The surface this binder covers lies mostly on one helix near the end of its target, an LpdD-like chaperone-like domain-containing protein from Clostridia. The binder is a nanobody of 120 residues. All structures and binding effects here come from computational prediction, with nothing measured at the bench.

Target: METDNFWEIKKKLTFTEICVEVRRLGDDYHILVSGGECPHIGCTVLAIPRPSLDGSGKMSSTASVLNVTGHKDEEVCRYLAEKVSAGKKTTVVCTGGIHMDGITKEQIAEIVEAMRIIAGEIVDK

Starting nanobody: QVQLQESGGGLVQPGGSLRLSCAASGSDFSAFSMGWYRQDPGKGRELVALIFSLGGTFYAGSVKGRFTISRDNAKNTVYLEMSSLKPEDTAVYYCNALRVEDGLTIEDFWGQGTQVTVSS

A model of the two together, with the target as the first chain:
């Protein structure tokens, strides 16, 4: 069931479907990423917004990462948490991961592009 | 190293159509995900459409049903067929190529852009 405080984004790739569930908790966001052969929690990332240190006036974020599995899940969860935290100027927790045995670099590129799209959709909503 | 050159932009009336092309040189085109982004002055680039090396596609909600991305690997070219154009589609359109090397390094290349103007 989708509401103003809970929705999901699904992106079908050539080899799997990525599901990103977004839940608002007040102004904050909890995001769950799943996909691949055996859905799991591979990483949890907390991102807190901060002004960029480059002097541009743009927002950035500071991330804290708890890894359960390899760095690929970290990159996915960290990217979403950081981008949504900076874009929405609020606290974000992102957890989950995408598991595929024998994943190829082409498949990883699809995941990277999907994460860019999903982050933009969350920030723009 | 990849070099990208966009073409096909121009002035068109609302409701009209354009076809953008992006020719790639200097690398293995078939290994790249290809995309079109657009940018209004003073804003960041927004995704318009994306086609993966393996053929899957994504579209921004604002263009879904009106724009079609395709690629021709034999010609090292990606296309954007734009129909039912609206004034809000006015922007500089950029071609993008992305590849990930064994999950470690993102290679990301951009063209110089082509202007699309939708105005009566």
């Amino acid at each position: 069931m989708e509401t103003d405080n809970f929705w999901e984004i699904k992106k079908k790739l050539t080899f799997t479907e990525i599901c990103v569930e977004v839940r608002r908790l007040g102004d904050d966001y909890h995001i769950l990423v799943s996909g691949g052969e055996c859905p799991h929690i591979g990483c949890t990332v907390l991102a807190i917004p901060r002004p960029s240190l480059d002097g541009s006036g743009k927002m950035s974020s500071t991330a804290s990462v708890l890894n359960v599995t390899g760095h690929k899940d970290e990159e996915v969860c960290r990217y979403l948490a950081e981008k949504v935290s900076a874009g929405k100027k609020t606290t974000v927790v992102c957890t989950g991961g995408i598991h595929m045995d024998g994943i190829t670099k082409e498949q990883i590129a699809e995941i990277v592009e999907a994460m860019r799209i999903i982050a933009g959709e969350i920030v723009d909503k | 190293q990849v070099q990208l050159q966009e073409s096909g932009g121009g002035l068109v009336q609302p409701g009209g159509s354009l076809r953008l092309s992006c020719a790639a040189s200097g690398s293995d085109f078939s290994a790249f995900s290809m995309g079109w982004y657009r940018q209004d002055p003073g804003k960041g680039r927004e995704l318009v459409a994306l086609i993966f090396s393996l053929g899957g596609t994504f579209y921004a909600g604002s263009v879904k049903g009106r724009f079609t991305i395709s690629r021709d690997n034999a010609k090292n070219t990606v296309y954007l067929e734009m129909s039912s154009l609206k004034p809000e589609d006015t922007a500089v359109y950029y071609c993008n190529a992305l590849r990930v090397e064994d999950g470690l390094t993102i290679e990301d290349f951009w063209g110089q852009g082509t202007q699309v103007t939708v105005s009566s």

The target helix mixes charged Glu110, Glu113 and Arg116 with nonpolar Ile108, Ala109, Val112 and Ile117. The nanobody also reaches a neighbouring strand and loop, at target Lys11, Leu13 and Thr14. Numbering runs sequentially along each chain, without an antibody scheme. Mutations are always in the binder, and each candidate is compared with the working design, the best so far.

## Positions 53 and 98

Q: With Ser53 to Asn and Leu98 to Trp, is the predicted binder stronger or weaker?

A: Weaker. CDR2's Ser53 only grazes target Glu106, while CDR3's Leu98 packs against target Ala109, Val112 and Glu113. The candidate has no reliable pose. Tryptophan may crowd the helix, but either mutation could be responsible.

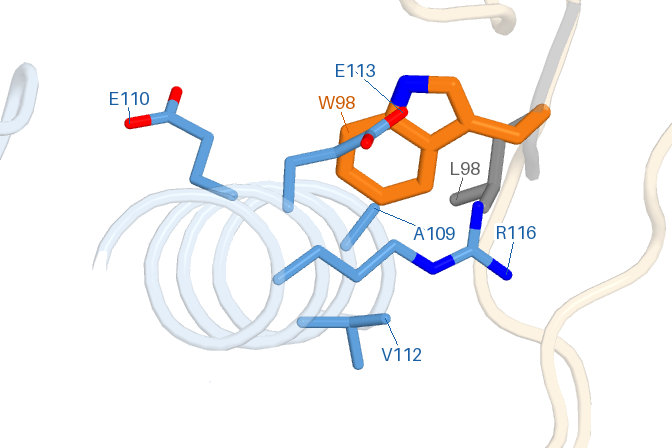
Leu98 to Trp overlaid on the earlier pose, with the old side chain gray, the new orange, and target residues including Ala109, Val112 and Glu113 blue. Here and below, any dashes link polar atoms that lie close in one sampled model; the text goes by what most predictions agree on, which may be fewer bonds.

## Positions 58, 102 and 108

Q: Are Phe58 to Arg, Asp102 to Asn and Asp108 to Ile likely to strengthen binding?

A: No, they probably weaken it. CDR2's Phe58 rests on target Lys11, Leu13 and Ile117. In CDR3, Asp102 brushes target Lys105, and Asp108 forms a salt bridge with target Arg116. No trustworthy pose emerges, perhaps because isoleucine cannot keep that bridge, or because arginine brings like charge toward Lys11.

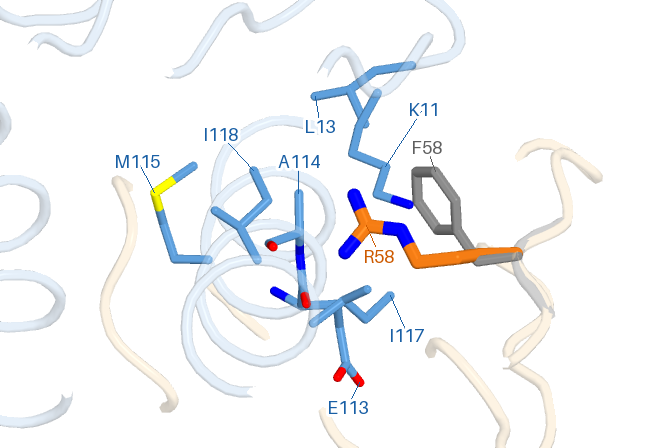
Phe58 to Arg overlaid on the earlier pose, near target Lys11, Leu13 and Ile117.

## Position 100

Q: Is it true that Val100 to Ser would leave predicted binding unaffected?

A: No, it would drop. Val100 in CDR3 covers target Ile108 and Ala109, and with serine the binder cannot be placed confidently. A small polar group presumably suits this nonpolar patch poorly.

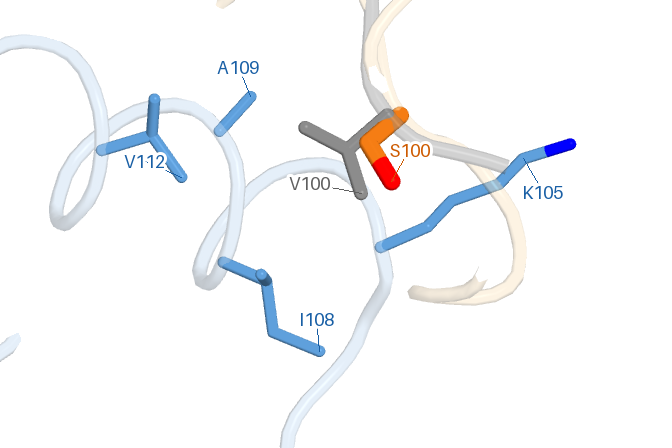
Val100 to Ser overlaid on the earlier pose, beside target Ile108 and Ala109.

## Position 58

Q: Does the Phe58 to Asn candidate gain or lose predicted affinity?

A: It gains a great deal. Asparagine gives up the ring's contacts with target Leu13 and Ile117, keeps Lys11, and hydrogen-bonds to the backbone of target Lys12. A short amide plausibly suits an exposed strand backbone. The pose also shifts: binder Ser33 gains a hydrogen bond to target Glu113, and binder Leu50 moves from Glu113 to Ile117. Asn58 enters the working design.

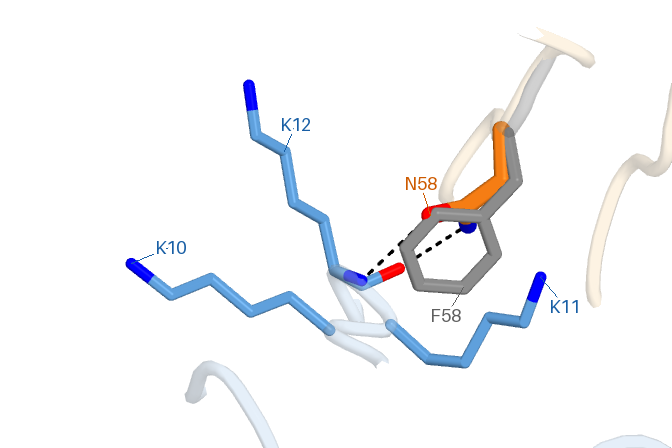
Phe58 to Asn beside target Lys11 and Lys12, with the old binder laid onto the new pose.

## Positions 54 and 106

Q: After Leu54 to Thr and Ile106 to Trp, is the binder expected to bind more or less avidly?

A: Much less avidly. CDR2's Leu54 lies against target Thr14, Glu106, Gln107 and Glu110, and CDR3's Ile106 against target Tyr79, Val112 and Arg116. The new pose is unresolved. Shrinking one packed side chain or enlarging the other could spoil the fit.

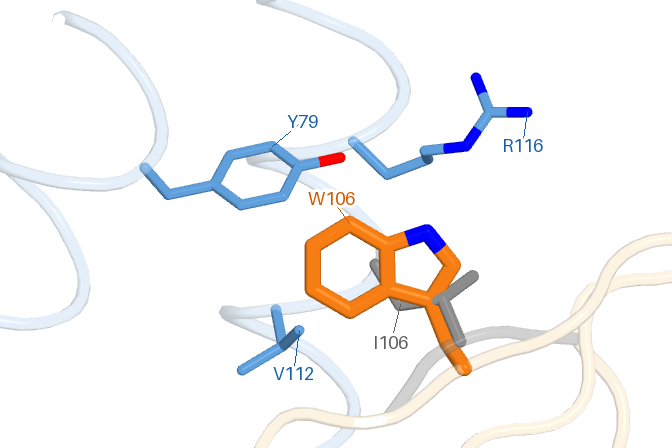
Ile106 to Trp overlaid on the earlier pose, near target Tyr79, Val112 and Arg116.

## Positions 33, 54 and 106

Q: Do Ser33 to Ile, Leu54 to Met and Ile106 to Tyr give less or more avid binding in the model?

A: Far less avid binding, with no dependable pose. Isoleucine cannot make the hydrogen bond from CDR1's Ser33 to target Glu113. The same two packing positions change again, and a ring at 106 may be too bulky, though no mutation is isolated.

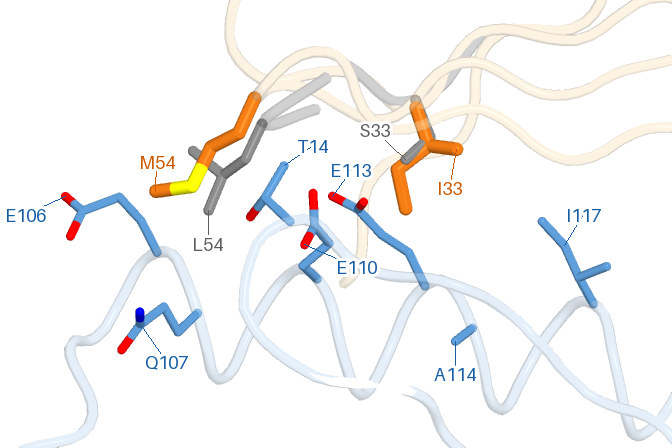
Leu54 to Met and Ser33 to Ile overlaid on the earlier pose, near target Thr14, Glu110 and Glu113.

## Positions 31, 33 and 56

Q: Do Ala31 to Ile, Ser33 to Ala and Gly56 to Asp make a stronger or weaker predicted binder?

A: A much weaker one, and its placement is uncertain. CDR1's Ala31 skims target Glu113, and CDR2's Gly56 skims target Lys12, Thr14 and Glu110. Aspartate might repel Glu110, while alanine removes the hydroxyl at 33.

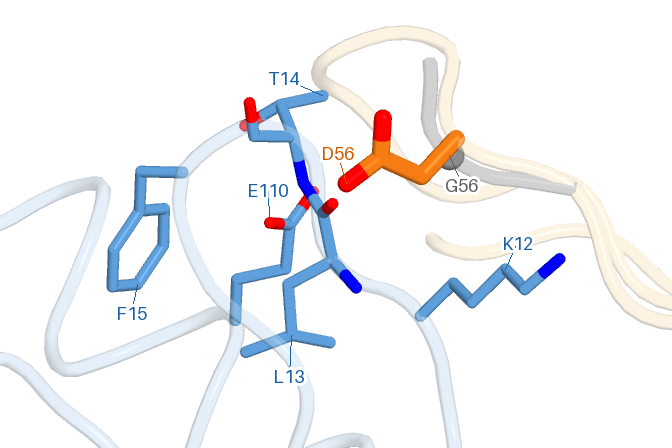
Gly56 to Asp overlaid on the earlier pose, near target Lys12, Thr14 and Glu110.

## Position 104

Q: Is Leu104 to Met likely to strengthen binding?

A: Yes, likely. Leucine at this CDR3 position hardly reaches target Glu75, Ile108 and Val112. Methionine packs against target Glu75, Tyr79, Val112 and Met115, so its extra reach probably fills space between the helices. The gain comes despite losing binder Ser33's hydrogen bond. Met104 is carried forward.

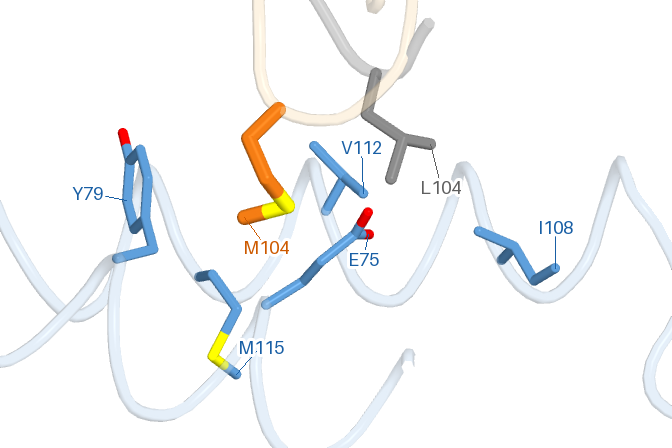
Leu104 to Met among target Glu75, Tyr79, Val112 and Met115.

## Position 55

Q: Would Gly55 to Asn leave predicted binding unaffected?

A: No, it would fall sharply. Both residues only brush target Thr14 and Glu110, so the contacts do not explain it. The CDR2 turn may depend on glycine's backbone freedom.

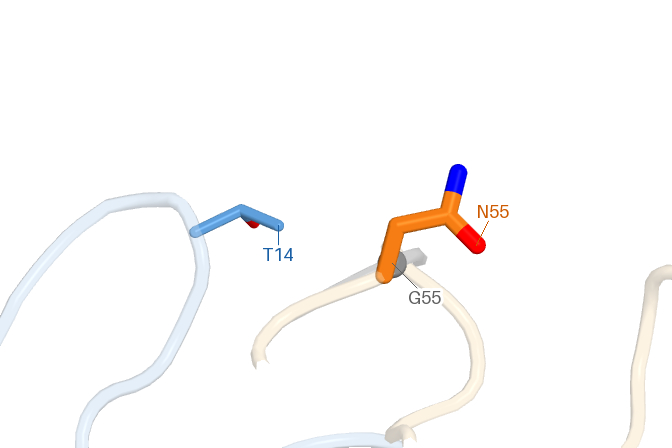
Gly55 to Asn beside target Thr14.

## Positions 50 and 101

Q: With Leu50 to Tyr and Glu101 to Ile, is computed affinity gained or lost?

A: It is gained. In CDR2, Tyr50 packs on target Ile117 as leucine did, and binder Phe52 now joins it. Neither residue at 101 in CDR3 makes a lasting target contact. Fuller coverage of Ile117 may help, as may one less negative charge near an acidic helix. Both mutations are kept, with the credit undivided.

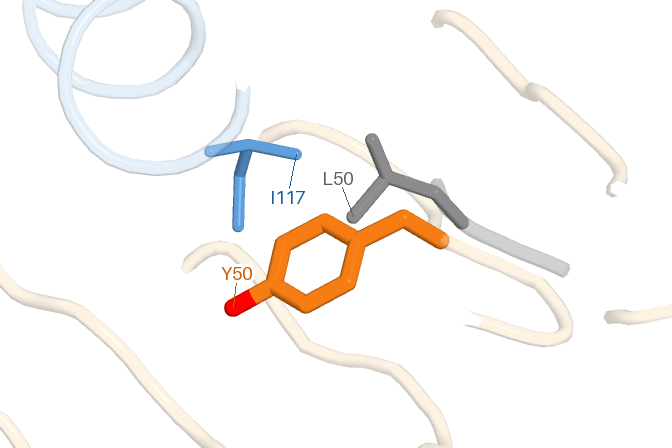
Leu50 to Tyr beside target Ile117.

## Positions 31 and 104

Q: After Ala31 to Ser and Met104 to Tyr, is modelled binding more or less avid?

A: Much less avid. Position 31 still only grazes target Glu113. Tyrosine keeps target Glu75 and Val112 but trades Tyr79 and Met115 for Lys72 and Ile108, and binder Asn58 loses packing on target Lys12. The ring may fit this arrangement poorly, although Ser31 could share the blame.

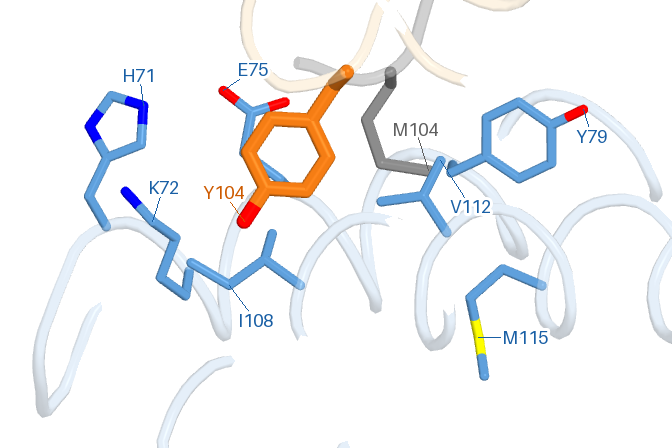
Met104 to Tyr among target Lys72, Glu75, Tyr79, Ile108 and Val112.

## Position 108

Q: Is the Asp108 to Ser candidate predicted to bind less or more avidly?

A: Far less avidly. The salt bridge to target Arg116 disappears, and serine finds no steady partner. Binder Phe52 also slips off target Ala114 and Ile117. This single mutation suggests that the charge pair anchors the interface.

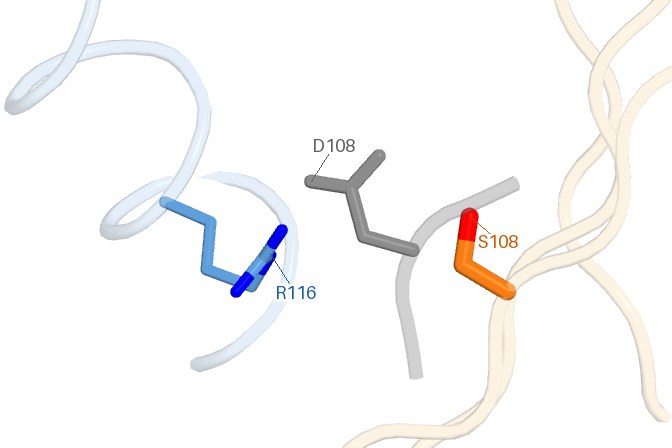
Asp108 to Ser near target Arg116.

## Position 53

Q: Is Ser53 to Thr expected to make a stronger or weaker binder?

A: Weaker. In the working design, Ser53 hydrogen-bonds to target Glu113 through both backbone and side chain. Threonine merely brushes Glu110 and Glu113. It keeps a hydroxyl, but its added methyl may prevent a close approach.

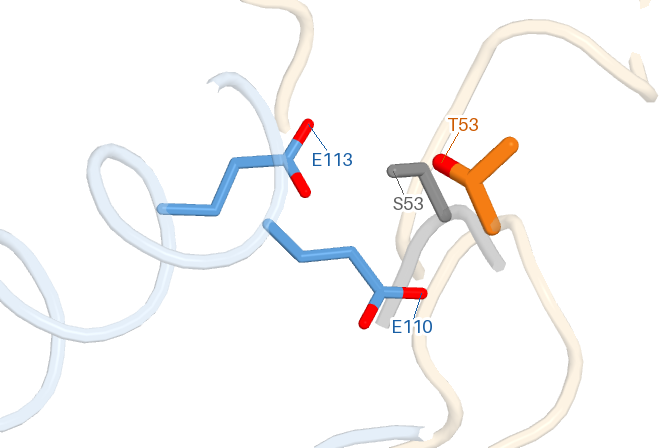
Ser53 to Thr near target Glu110 and Glu113.

## Positions 52, 104 and 106

Q: Are Phe52 to Ser, Met104 to Tyr and Ile106 to Val likely to strengthen binding?

A: Yes, likely. CDR2's Phe52 covers target Leu13, Glu110, Glu113, Ala114 and Ile117, whereas serine touches only Glu110 and hydrogen-bonds to it. Tyr104 packs against target Glu75, Val76, Ile108, Ile111 and Val112, while Val106 keeps only Val112.

The pose shifts. The hydrogen bond to target Glu113 passes from binder Ser53 to Ser33, and framework Glu46 comes close to the like-charged target Asp124. Tyr104 appeared in a losing candidate earlier, so the smaller residues at 52 and 106 may let it settle differently. All three mutations join the working design.

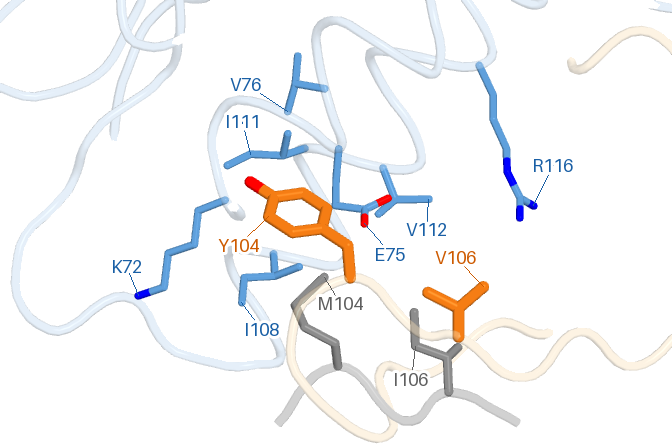
Met104 to Tyr and Ile106 to Val near target Val76, Ile111 and Val112, with the old binder laid onto the new pose.

## Positions 33, 53 and 108

Q: Is it true that Ser33 to Tyr, Ser53 to His and Asp108 to Trp would leave predicted binding unaffected?

A: No, it would drop steeply, with no credible pose. Ser53 now just skims target Glu106, but Ser33 bonds to target Glu113 and Asp108 pairs with target Arg116. Three rings may crowd the interface, and losing the aspartate was already costly alone.

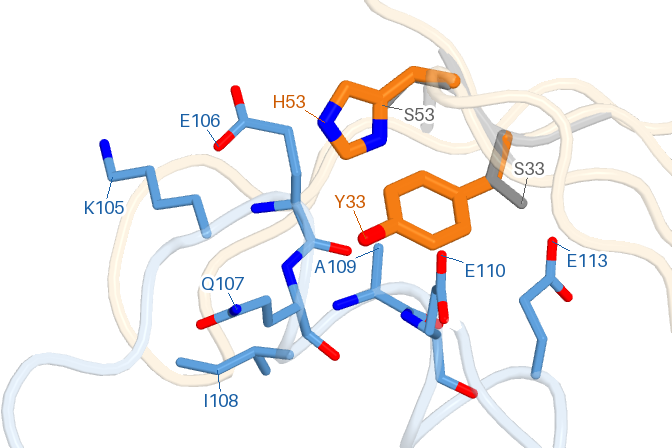
Ser33 to Tyr and Ser53 to His overlaid on the earlier pose, near target Glu106 and Glu113.

## Position 50

Q: Does Tyr50 to Phe gain or lose computed affinity?

A: Neither; it is about unchanged. Both rings pack on target Glu113 and Ile117, and phenylalanine adds Glu110 and Ala114 without a clear benefit. The hydroxyl seems dispensable. The working design keeps Tyr50.

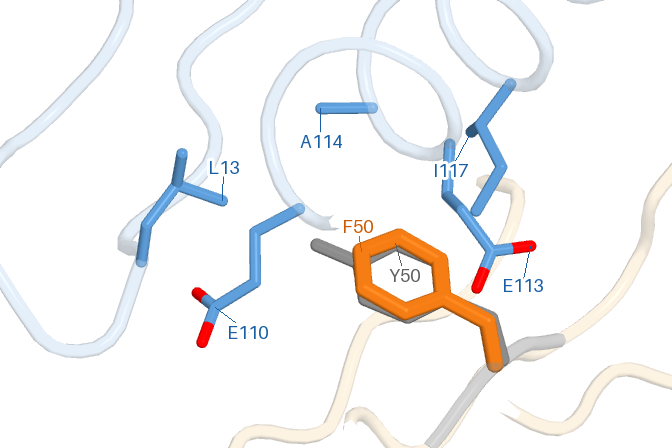
Tyr50 to Phe near target Glu110, Glu113, Ala114 and Ile117.

## Positions 52 and 101

Q: After Ser52 to Asn and Ile101 to Met, does the binder look more or less avid in the model?

A: Much less avid. Asn52 retains the hydrogen bond to target Glu110, and Met101 retains isoleucine's backbone bond to target Lys105. Binder Ser33 loses packing on target Glu113 while Leu98 gains it. These small differences leave the size of the loss unexplained.

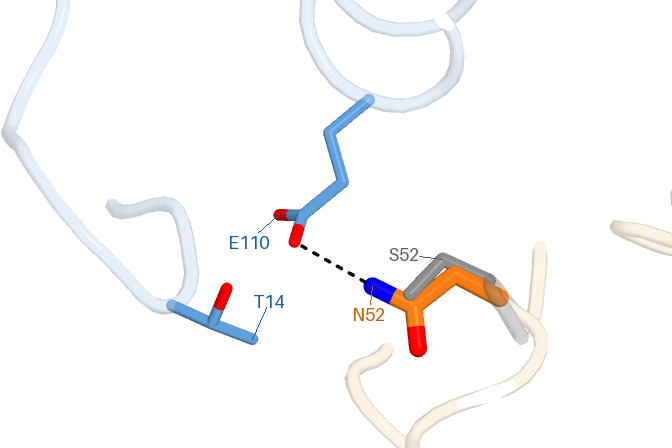
Ser52 to Asn near target Thr14 and Glu110.

## Position 50 again

Q: Would the Tyr50 to Arg candidate be expected to bind less or more avidly?

A: Far less avidly. Arginine forms a salt bridge with target Glu113 but leaves Ile117. The pose shifts, and framework Tyr37 loses its hydrogen bond to target Arg116. The new charge pair apparently cannot replace the ring's packing.

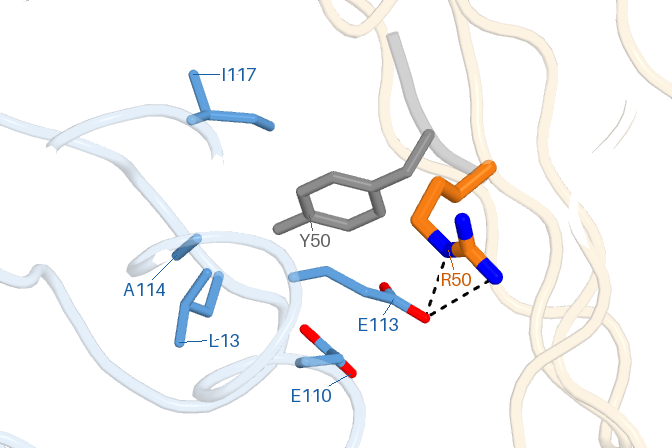
Tyr50 to Arg near target Glu113 and Ile117.

## What the target wants

The best design is the working design that carries Tyr50, Ser52, Asn58, Ile101, Tyr104 and Val106. It is predicted to bind far better than the starting nanobody, with a confidently modelled interface.

Final nanobody: QVQLQESGGGLVQPGGSLRLSCAASGSDFSAFSMGWYRQDPGKGRELVAYISSLGGTNYAGSVKGRFTISRDNAKNTVYLEMSSLKPEDTAVYYCNALRVIDGYTVEDFWGQGTQVTVSS

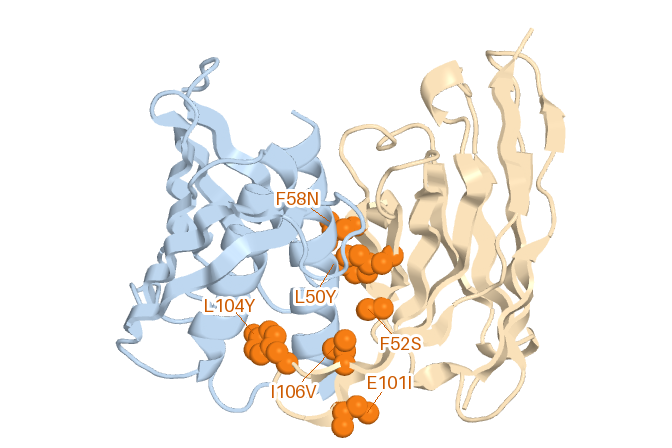
The final complex, with the target pale blue, the binder pale orange and the side chains that differ from the start as orange spheres.

The predictions favor polar anchors on either side of close packing. Binder Asp108 supplies a negative charge for target Arg116, and Asn58 a short amide for the backbone of target Lys12. In the final pose, small hydroxyl groups at binder 33 and 52 meet target Glu113 and Glu110.

For packing, they favor an aromatic ring at binder 50 over target Ile117 and a nonpolar residue at 100 over target Ile108 and Ala109. Position 104 benefits from reaching between the helices, with methionine, or with tyrosine when accompanied by Ser52 and Val106.

They disfavor removing the charge at 108, putting arginine at 50 or serine at 100, and enlarging Ser53 or Gly55. Bulky residues at 33, 98 and 106 also look risky, though these were tried only alongside other mutations.